# Shaping an antibody against a ComEA family DNA-binding protein

Target sequence: MPAQAQVCTPTLTPEQAFLAVTNLTGTNGGSTKSSANDLANLPKVININTASEAELTQLDGIGAKKAQQIILYRQMIAPFATADDLANVKGIGKATVDKNRHRITTQ

Starting antibody Fv: VH: QVQLVQSGAEVKKPGASVKVSCKGSGYVFILNSIHWVRQAPGQRLEWIGEIDPFDSETKYNQKFKGRVTLTVDISASTAYMELSSLRSEDTAVYYCARDEPETHGIGEIWGQGTLVTVSS VL: DVVMTQSPLSLPVTPGEPASISCRSSQSLLNSDGDTYLNWYLQKPGQSPQLLIYGVSDRASGVPDRFSGSGSGTDFTLKISRVEAEDVGVYYCMQNSFTPTTFGQGTKVEIK

Folding the sequences together gives this model.
């Protein structure tokens, strides 16, 4: 019987363990999507190569200045190849990347 | 190659001001904060402050607040440290150094140092 | 302000022998994000400081593997497994977990 390895189950509160995140996300790409996604109850994944400043500030420990620094880095230096590359941004350390790893994509 | 080049040595009288420059080259200047650190003869390194060229945000060691001003000229890729109301104990070598995101603090790139001598 | 205390302040060494330098902080360097920003620098005579170790244990580019850093909380150590003549100078620990950034007193390493 496999141990339930670190289930990246919702990081939400206990009453939000299956709280439908999608009913709060405003998935305005199609009306049926918002209703159909109530059962997913999954955290929103943020693409650090394309996300807006507002989206980036949803990450733990990322405020407006750090979000601006992320955007500056990806525009002026290089797109992020992995989540670990986020630690190359001023003010973002390894622990901050680890806290957000489950919510970050580069694709 | 990345380097920071500082202005030359200064001799000042007590009560005067000094302004040290630090010109960056070989990198995009607004991407890295600049730290200022001094070292009096035979003493430890002492942090003065930090400036972010992106938005000119500064952090100062409270010991120097009120006497030190950090500025940047982005078009010249140059940072400046001005210290006013000089005293003999301000005699030191003053360094600029580049903040490195990976090291989360003062990194590998330091200026050559500027000796400021305050004597009557 | 976080006070950084190094020991010893003077360390005469014989080339080929190990050396160890201690750095203690007046409070834990674990910041609110869970990161510890403790660096080691070497200042050779007449030169600007050069970074050896960052983040407690990571070697800077080009630093030989005879240099290693370790520690946590308030206690940190720099080790040189086999001292070479080029290793002489003053070693500083520095914390950047809290503002203001602060340095230790320095440890002068010299050939005896």

The target is a ComEA family DNA-binding protein from Moraxellaceae, possibly a single domain of it. The site includes a hydrophobic helical patch at target Leu72, Met76 and Ile77, which meets the antibody's CDR-H1 loop. It is also rich in lysine: acidic VH side chains face target Lys65 and Lys90, and acidic VL side chains face target Lys94 and Lys99.

Nobody has measured binding here; every structure and outcome is computed. Numbering runs sequentially along each chain and follows no antibody scheme. Each mutant is built on, and compared with, the current lead, which at first is the starting antibody.

## 1. VH His104 and VL Asp33

How do VH histidine 104 to tryptophan and VL aspartate 33 to glutamine change affinity?

Prediction: They probably leave it unchanged, and neither is kept.

VH His104 packs against target Ile92 and hydrogen-bonds to its backbone, whereas the larger tryptophan lies on target Gly93 and Lys94. VL Gln33 keeps a backbone hydrogen bond with target Lys99 and replaces the salt bridge with a neutral hydrogen bond. The exchanges appear to balance.

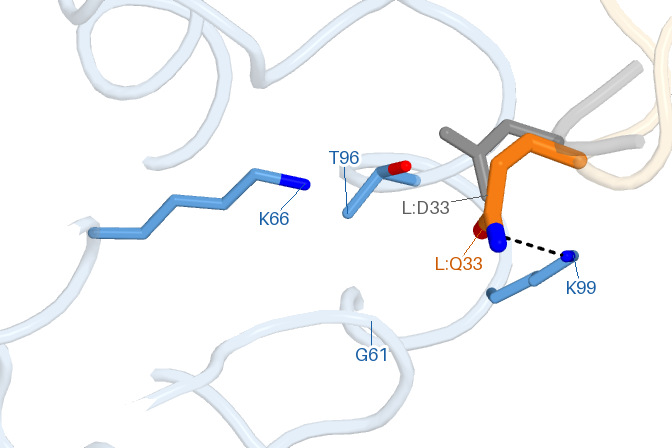
VL aspartate 33 to glutamine, with the old side chain gray, the new one orange, and target Gly61, Lys66, Thr96 and Lys99 blue. The close-ups each come from a single predicted structure, whose polar contacts are dashed; some don't hold up in repeat predictions, and the text doesn't count them.

## 2. VH Val28 and Leu31

What verdict would you give VH valine 28 to leucine with VH leucine 31 to methionine?

Prediction: Neutral; modelled binding is flat, so the current lead stays.

VH Leu28 rests on target Met76, as valine does. VH Met31 still covers target Leu72 and Ile77, trading Met76 for Tyr73. The patch seems to accept similar hydrophobic shapes.

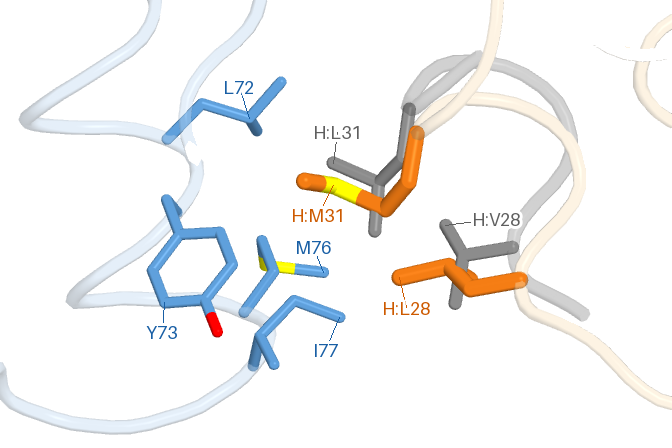
VH leucine 31 to methionine and valine 28 to leucine, with target Leu72, Tyr73, Met76 and Ile77.

## 3. VH Ser33 and Glu102

Should we prioritize VH serine 33 to alanine with VH glutamate 102 to aspartate?

Prediction: No, deprioritize this mutant; predicted binding falls steeply.

In the current lead, VH Ser33 only grazes target Lys90, and VH Glu102 brushes target Ala87 and Asn88. The mutant cannot be placed reliably on the target, and such faint contacts do not explain so large a loss.

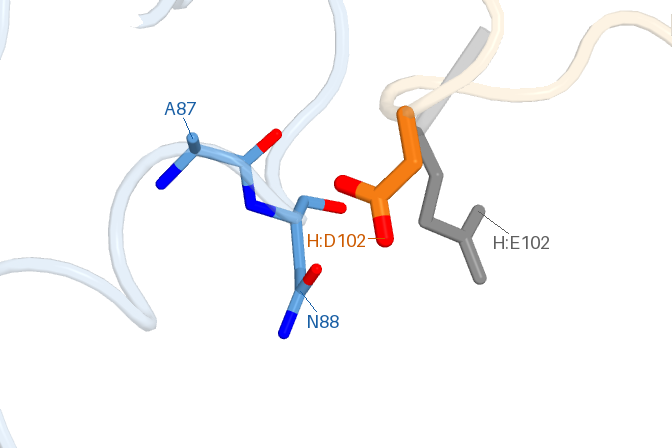
VH glutamate 102 to aspartate, laid onto the earlier pose beside target Ala87 and Asn88.

## 4. VH Phe54 and Asp99

What do VH phenylalanine 54 to leucine and VH aspartate 99 to glutamate do to affinity?

Prediction: Probably very little, and the current lead stands.

VH Glu99 preserves the charge and the salt bridge to target Lys90. VH Phe54 skims target Gln68 and Gln69, while leucine finds target Val21. Elsewhere, VH Ser33 gains a hydrogen bond to target Lys90 and VH Pro101 loses target Val89, perhaps an even trade.

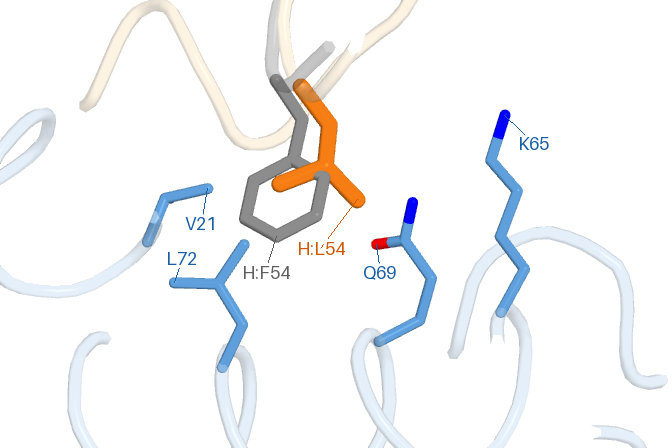
VH phenylalanine 54 to leucine, with the old binder laid onto the new pose near target Val21, Lys65, Gln69 and Leu72.

## 5. VL Asp33 and Tyr37

How would you judge VL aspartate 33 to glutamate with VL tyrosine 37 to tryptophan?

Prediction: Neutral; computed binding holds level, and we keep neither edit.

VL Glu33 retains the salt bridge to target Lys99 but not the backbone hydrogen bond. VL Tyr37 has only a glancing contact with target Gly93, and tryptophan makes no lasting contact, so there may be little to lose there.

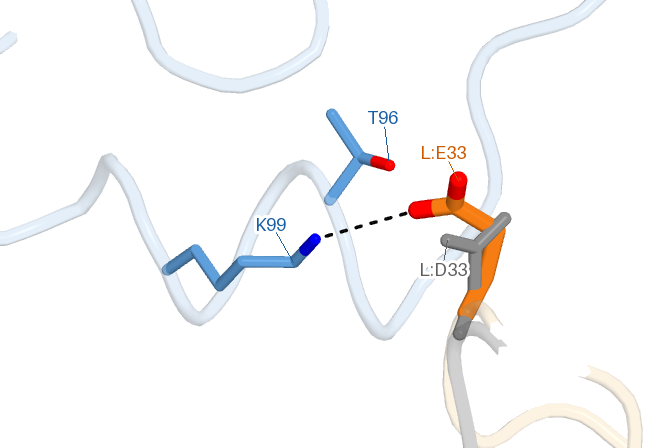
VL aspartate 33 to glutamate, with the old binder laid onto the new pose near target Thr96 and Lys99.

## 6. VL Asp33

Does VL aspartate 33 to tryptophan deserve priority?

Prediction: There is no particular reason to make it; expected binding is unchanged.

The pose shifts. VL Trp33 gives up aspartate's bonds to target Lys99 and settles against target Asp60 and Gly61, while VL Asp35 loses its packing with target Gly93. The salt bridge at this position appears replaceable.

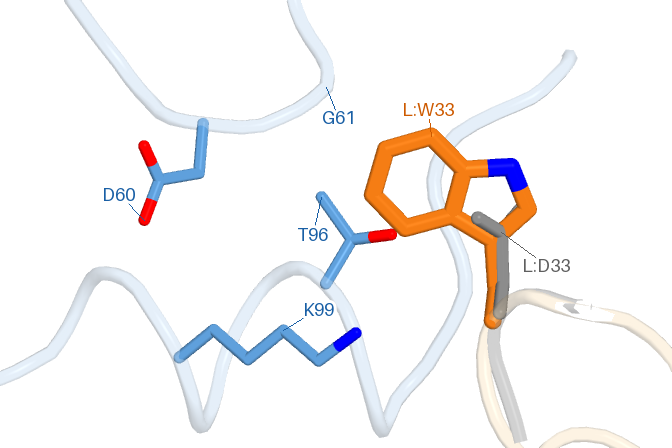
VL aspartate 33 to tryptophan, with the old binder laid onto the new pose near target Asp60, Gly61, Thr96 and Lys99.

## 7. VH Ile30 and Leu31

How does affinity respond to VH isoleucine 30 to methionine and VH leucine 31 to lysine?

Prediction: It probably drops sharply, and the mutant is set aside.

VH Leu31 covers target Leu72, Met76 and Ile77, with VH Ile30 just reaching target Leu72. No dependable pose emerges for the mutant. Burying a charged lysine against this hydrophobic patch is a plausible cost, although the methionine may contribute too.

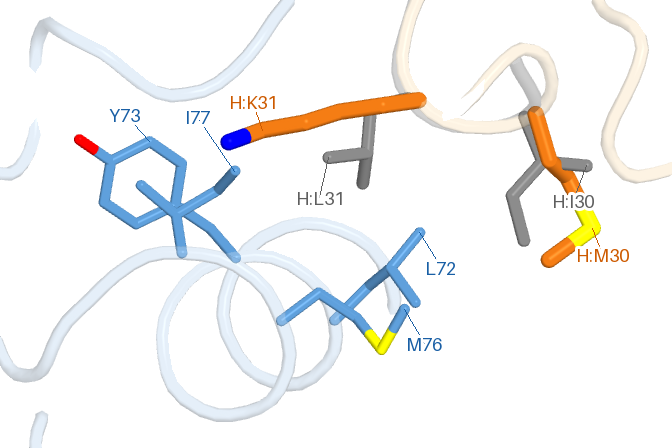
VH leucine 31 to lysine and isoleucine 30 to methionine, laid onto the earlier pose beside target Leu72, Tyr73, Met76 and Ile77.

## 8. VH Glu102 and VL Asn96

What is your verdict on VH glutamate 102 to arginine with VL asparagine 96 to serine?

Prediction: Favourable; modelled binding goes up, and this mutant becomes the current lead.

Where glutamate only brushes the surface, VH Arg102 packs against target Ala87 and hydrogen-bonds to target Asn88. Target Asp84 and Asp85 lie nearby, so removing a negative charge may also ease repulsion. VL position 96 makes no persistent contact before or after, but we cannot exclude an indirect contribution.

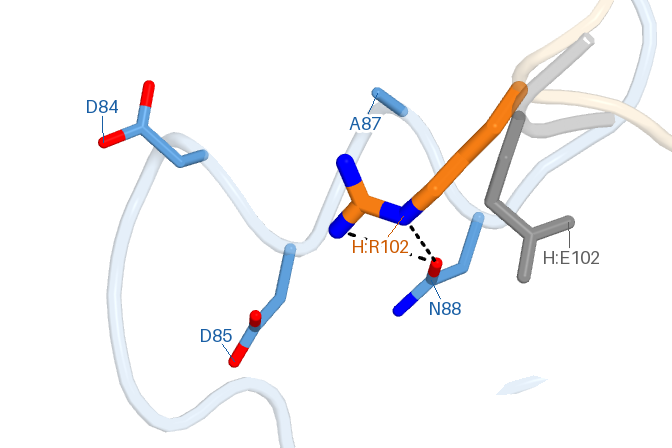
VH glutamate 102 to arginine, with the old binder laid onto the new pose near target Asp84, Asp85, Ala87 and Asn88.

## 9. VH Val28 and Pro101

Would you prioritize VH valine 28 to tyrosine with VH proline 101 to lysine?

Prediction: No, pass it over; predicted binding falls.

As the pose shifts, VH position 28 moves from target Ile77, its partner in the current lead, to Met76. VH Lys101 keeps target Asn88 but exchanges Val89 for Tyr73. Contacts around target Lys90 rearrange, VH Leu31 gains target Met76, and VH Ile30 loses target Leu72. Removing proline may loosen CDR-H3, though the bulky tyrosine could equally be responsible.

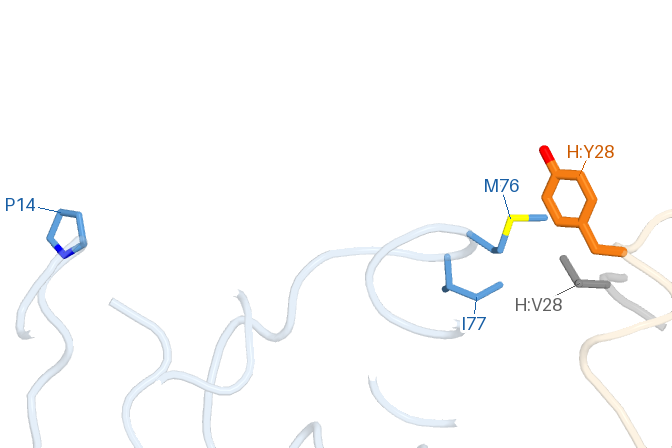
VH valine 28 to tyrosine, with target Pro14, Met76 and Ile77.

## 10. VL Asp33 and Tyr37

How do VL aspartate 33 to serine and VL tyrosine 37 to asparagine change affinity?

Prediction: They probably leave it where it is, and neither is carried forward.

In the current lead, VL Asp33 merely skirts target Ala95, Thr96 and Lys99; serine grazes Ala95 alone. VL Asn37 loses tyrosine's faint contact with target Gly93. VH Arg102 gains a salt bridge to target Asp85, a reminder that a new bond need not bring a net gain.

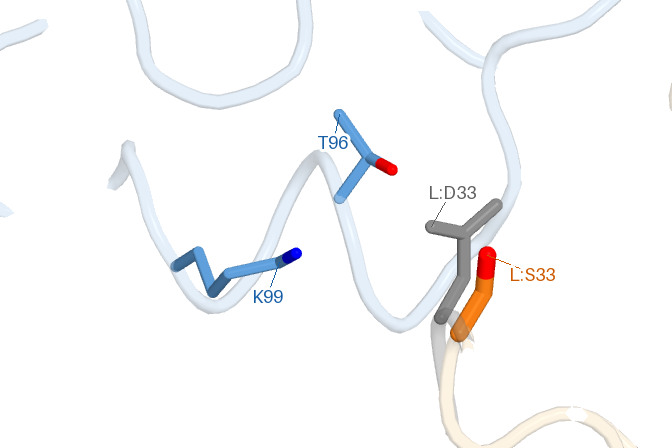
VL aspartate 33 to serine, with target Thr96 and Lys99.

## 11. VH Ser33 and Asp55

What verdict fits VH serine 33 to aspartate with VH aspartate 55 to glutamate?

Prediction: Strongly unfavourable; computed binding goes far down, and both edits are dropped.

VH Asp33 turns serine's packing against target Lys90 into a salt bridge, but VH Asp99 loses its own, so the acids may compete. The longer VH Glu55 loses the bridge to target Lys65, suggesting that reach matters as well as charge. VH Ile30 and Phe54 also lose their packing with target Leu72 and Gln68, respectively.

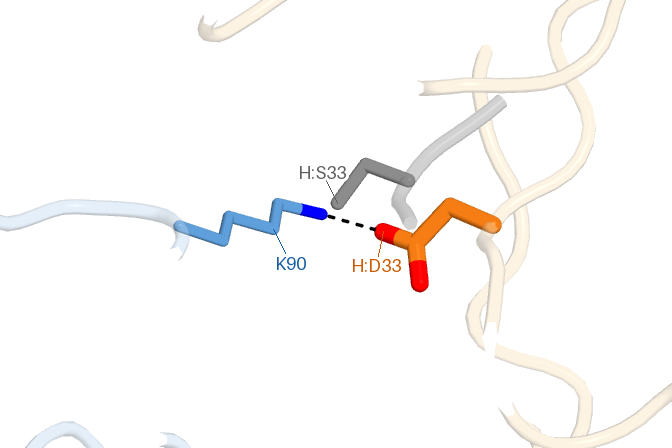
VH serine 33 to aspartate, with target Lys90.

## 12. VH Arg102

Should VH arginine 102 to serine be a priority?

Prediction: Not especially; expected binding is unchanged, and arginine stays.

VH Ser102 only brushes target Ala87 and Asn88, giving up arginine's packing and hydrogen bond at no evident cost. The gain in mutant 8 may therefore owe more to removing glutamate, or to the accompanying VL edit, than to arginine's contacts.

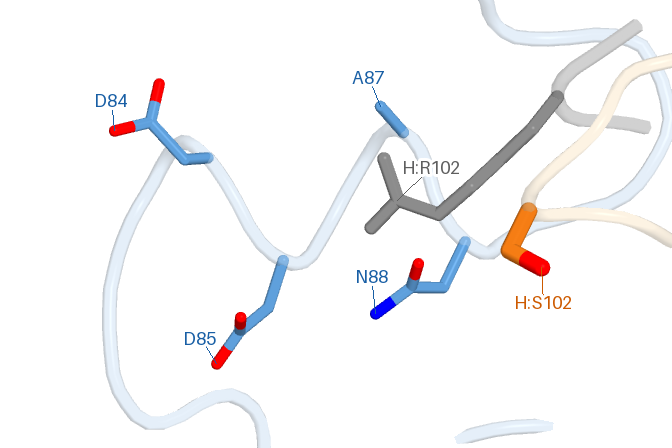
VH arginine 102 to serine, with target Asp84, Asp85, Ala87 and Asn88.

## 13. VH Asp52

What does VH aspartate 52 to histidine do to affinity?

Prediction: It probably lowers it greatly, so we keep aspartate.

VH Asp52 forms a salt bridge with target Lys65. The bulkier, mostly neutral histidine loses it and scarcely reaches target Gln69 and Lys90. VH Ile30, Ser33 and Phe54 lose packing too, and new contacts from VH Leu31 to target Met76 and VH Ile74 to target Pro14 do not compensate. This lone edit suggests that a compact acid here helps seat the interface.

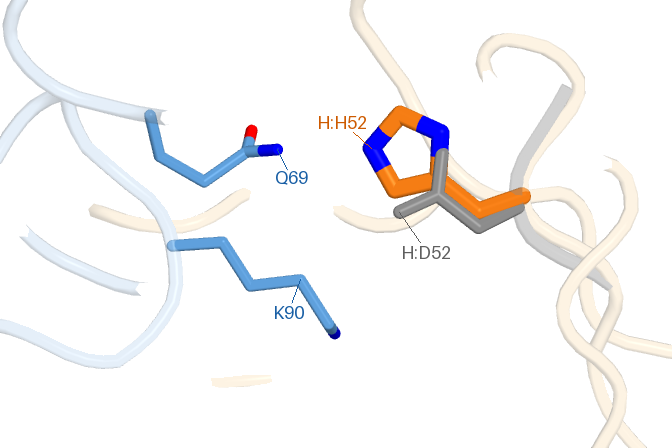
VH aspartate 52 to histidine, with the old binder laid onto the new pose near target Gln69 and Lys90.

## 14. VH Phe29 and VL Asp33

How would you rate VH phenylalanine 29 to tyrosine with VL aspartate 33 to glutamate?

Prediction: Favourable; modelled binding rises, and both edits enter the current lead.

VH Phe29 hardly meets target Glu15, whereas tyrosine packs against it and makes a backbone hydrogen bond. VH Ile30 also gains target Leu19. VL Glu33 stays peripheral, lightly touching target Ala95 and Thr96, with Lys66 in place of Lys99. The contacts point toward the VH edit, but no mutant isolates it.

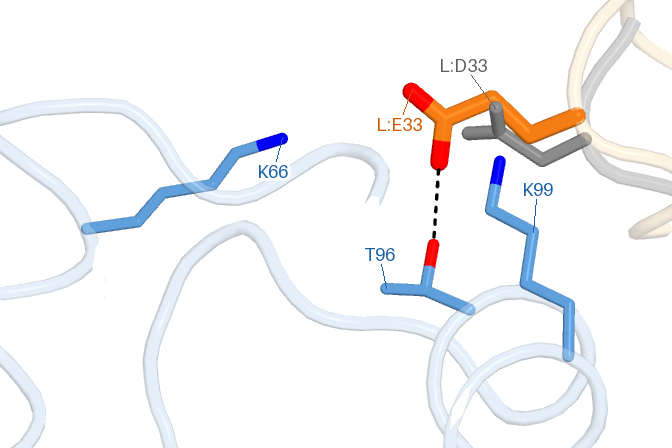
VL aspartate 33 to glutamate, with target Lys66, Thr96 and Lys99.

## 15. VH Asp55 and VL Gly34

Should we prioritize VH aspartate 55 to asparagine with VL glycine 34 to proline?

Prediction: No, deprioritize it; predicted binding falls a long way.

VH Asp55 packs against target Lys65 and forms a salt bridge that neutral asparagine cannot make. VL Gly34 lies at the edge of target Ala95, where proline could distort CDR-L1. The mutant's placement is too uncertain to distinguish these explanations.

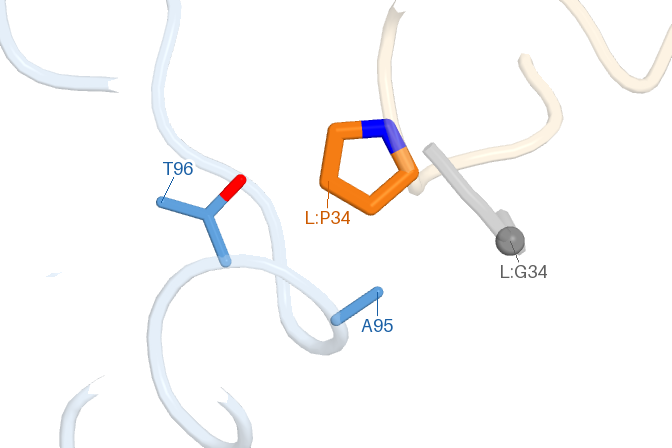
VL glycine 34 to proline, with target Ala95 and Thr96.

## 16. VH Asn32

How does VH asparagine 32 to tyrosine change affinity?

Prediction: It probably raises it, and the mutant becomes the current lead.

Both side chains only graze target Lys90. Meanwhile, VH Tyr29 loses its backbone hydrogen bond to target Glu15, and VH Ile30 loses packing with target Glu15 and Leu19. The contacts do not explain the gain; perhaps the ring steadies CDR-H1 from within.

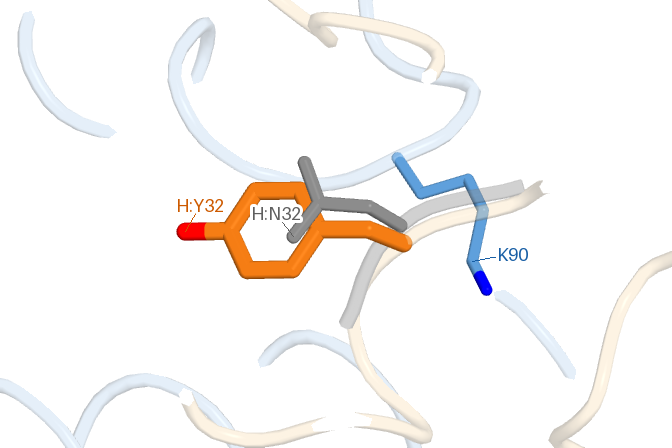
VH asparagine 32 to tyrosine, with target Lys90.

## 17. VH Arg102 and VL Glu33

What verdict would you give VH arginine 102 to glutamate with VL glutamate 33 to aspartate?

Prediction: Unfavourable; computed binding goes down, and the current lead stays.

VH Glu102 loses the hydrogen bond to target Asn88, while VL Asp33 regains a backbone hydrogen bond with target Lys99. Target Lys90 changes partners, leaving VH Ile30 and Asp52 for VH Ser33, Glu50 and Asp99. Renewed repulsion near target Asp84 and Asp85 would fit mutants 8 and 12, although the paired edits prevent a firm assignment.

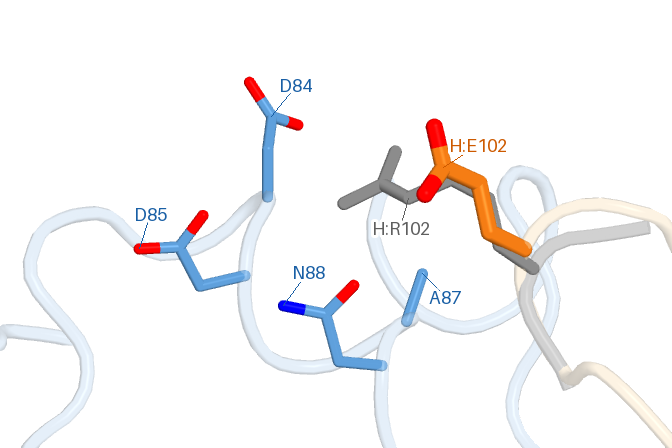
VH arginine 102 to glutamate, with target Asp84, Asp85, Ala87 and Asn88.

## What does this target want from a binder?

Mutant 16 is the best design overall and is predicted to bind far better than the start. In VH it carries phenylalanine 29 to tyrosine, asparagine 32 to tyrosine and glutamate 102 to arginine. In VL it carries aspartate 33 to glutamate and asparagine 96 to serine.

Final sequence: VH: QVQLVQSGAEVKKPGASVKVSCKGSGYVYILYSIHWVRQAPGQRLEWIGEIDPFDSETKYNQKFKGRVTLTVDISASTAYMELSSLRSEDTAVYYCARDEPRTHGIGEIWGQGTLVTVSS VL: DVVMTQSPLSLPVTPGEPASISCRSSQSLLNSEGDTYLNWYLQKPGQSPQLLIYGVSDRASGVPDRFSGSGSGTDFTLKISRVEAEDVGVYYCMQSSFTPTTFGQGTKVEIK

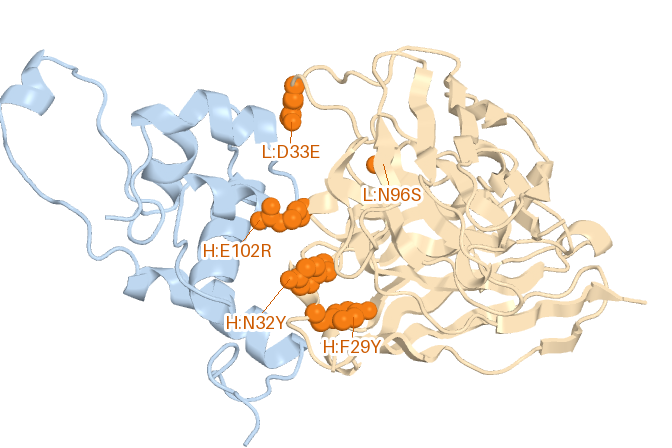
The whole final complex, with the target pale blue, the binder pale orange, and side chains that differ from the start as orange spheres.

The predictions favour an interface carried mainly by VH. Acidic VH Asp52, Asp55 and Glu57 gather around target Lys65, and VH Asp52 also bridges to target Lys90. Hydrophobic VH Val28, Ile30 and Leu31 cover target Phe18, Leu72, Tyr73, Met76 and Ile77. VH Phe54 lies against target Lys65, Gln68 and Gln69, VH Pro101 against target Asn88 through Lys90, and VL Asp35 hydrogen-bonds to the backbone of target Ala95.

They also favour tyrosine at VH 32, possibly tyrosine at VH 29, and a non-acidic residue such as arginine or serine at VH 102. VL 33 and 37 tolerate varied side chains.

The clearest thing to avoid is trading VH Asp52 for histidine. Less certainly, because these edits come in pairs, the predictions favour keeping the short acid at VH 55, serine at VH 33, proline at VH 101 and glycine at VL 34, and keeping charge away from the hydrophobic contact at VH 31.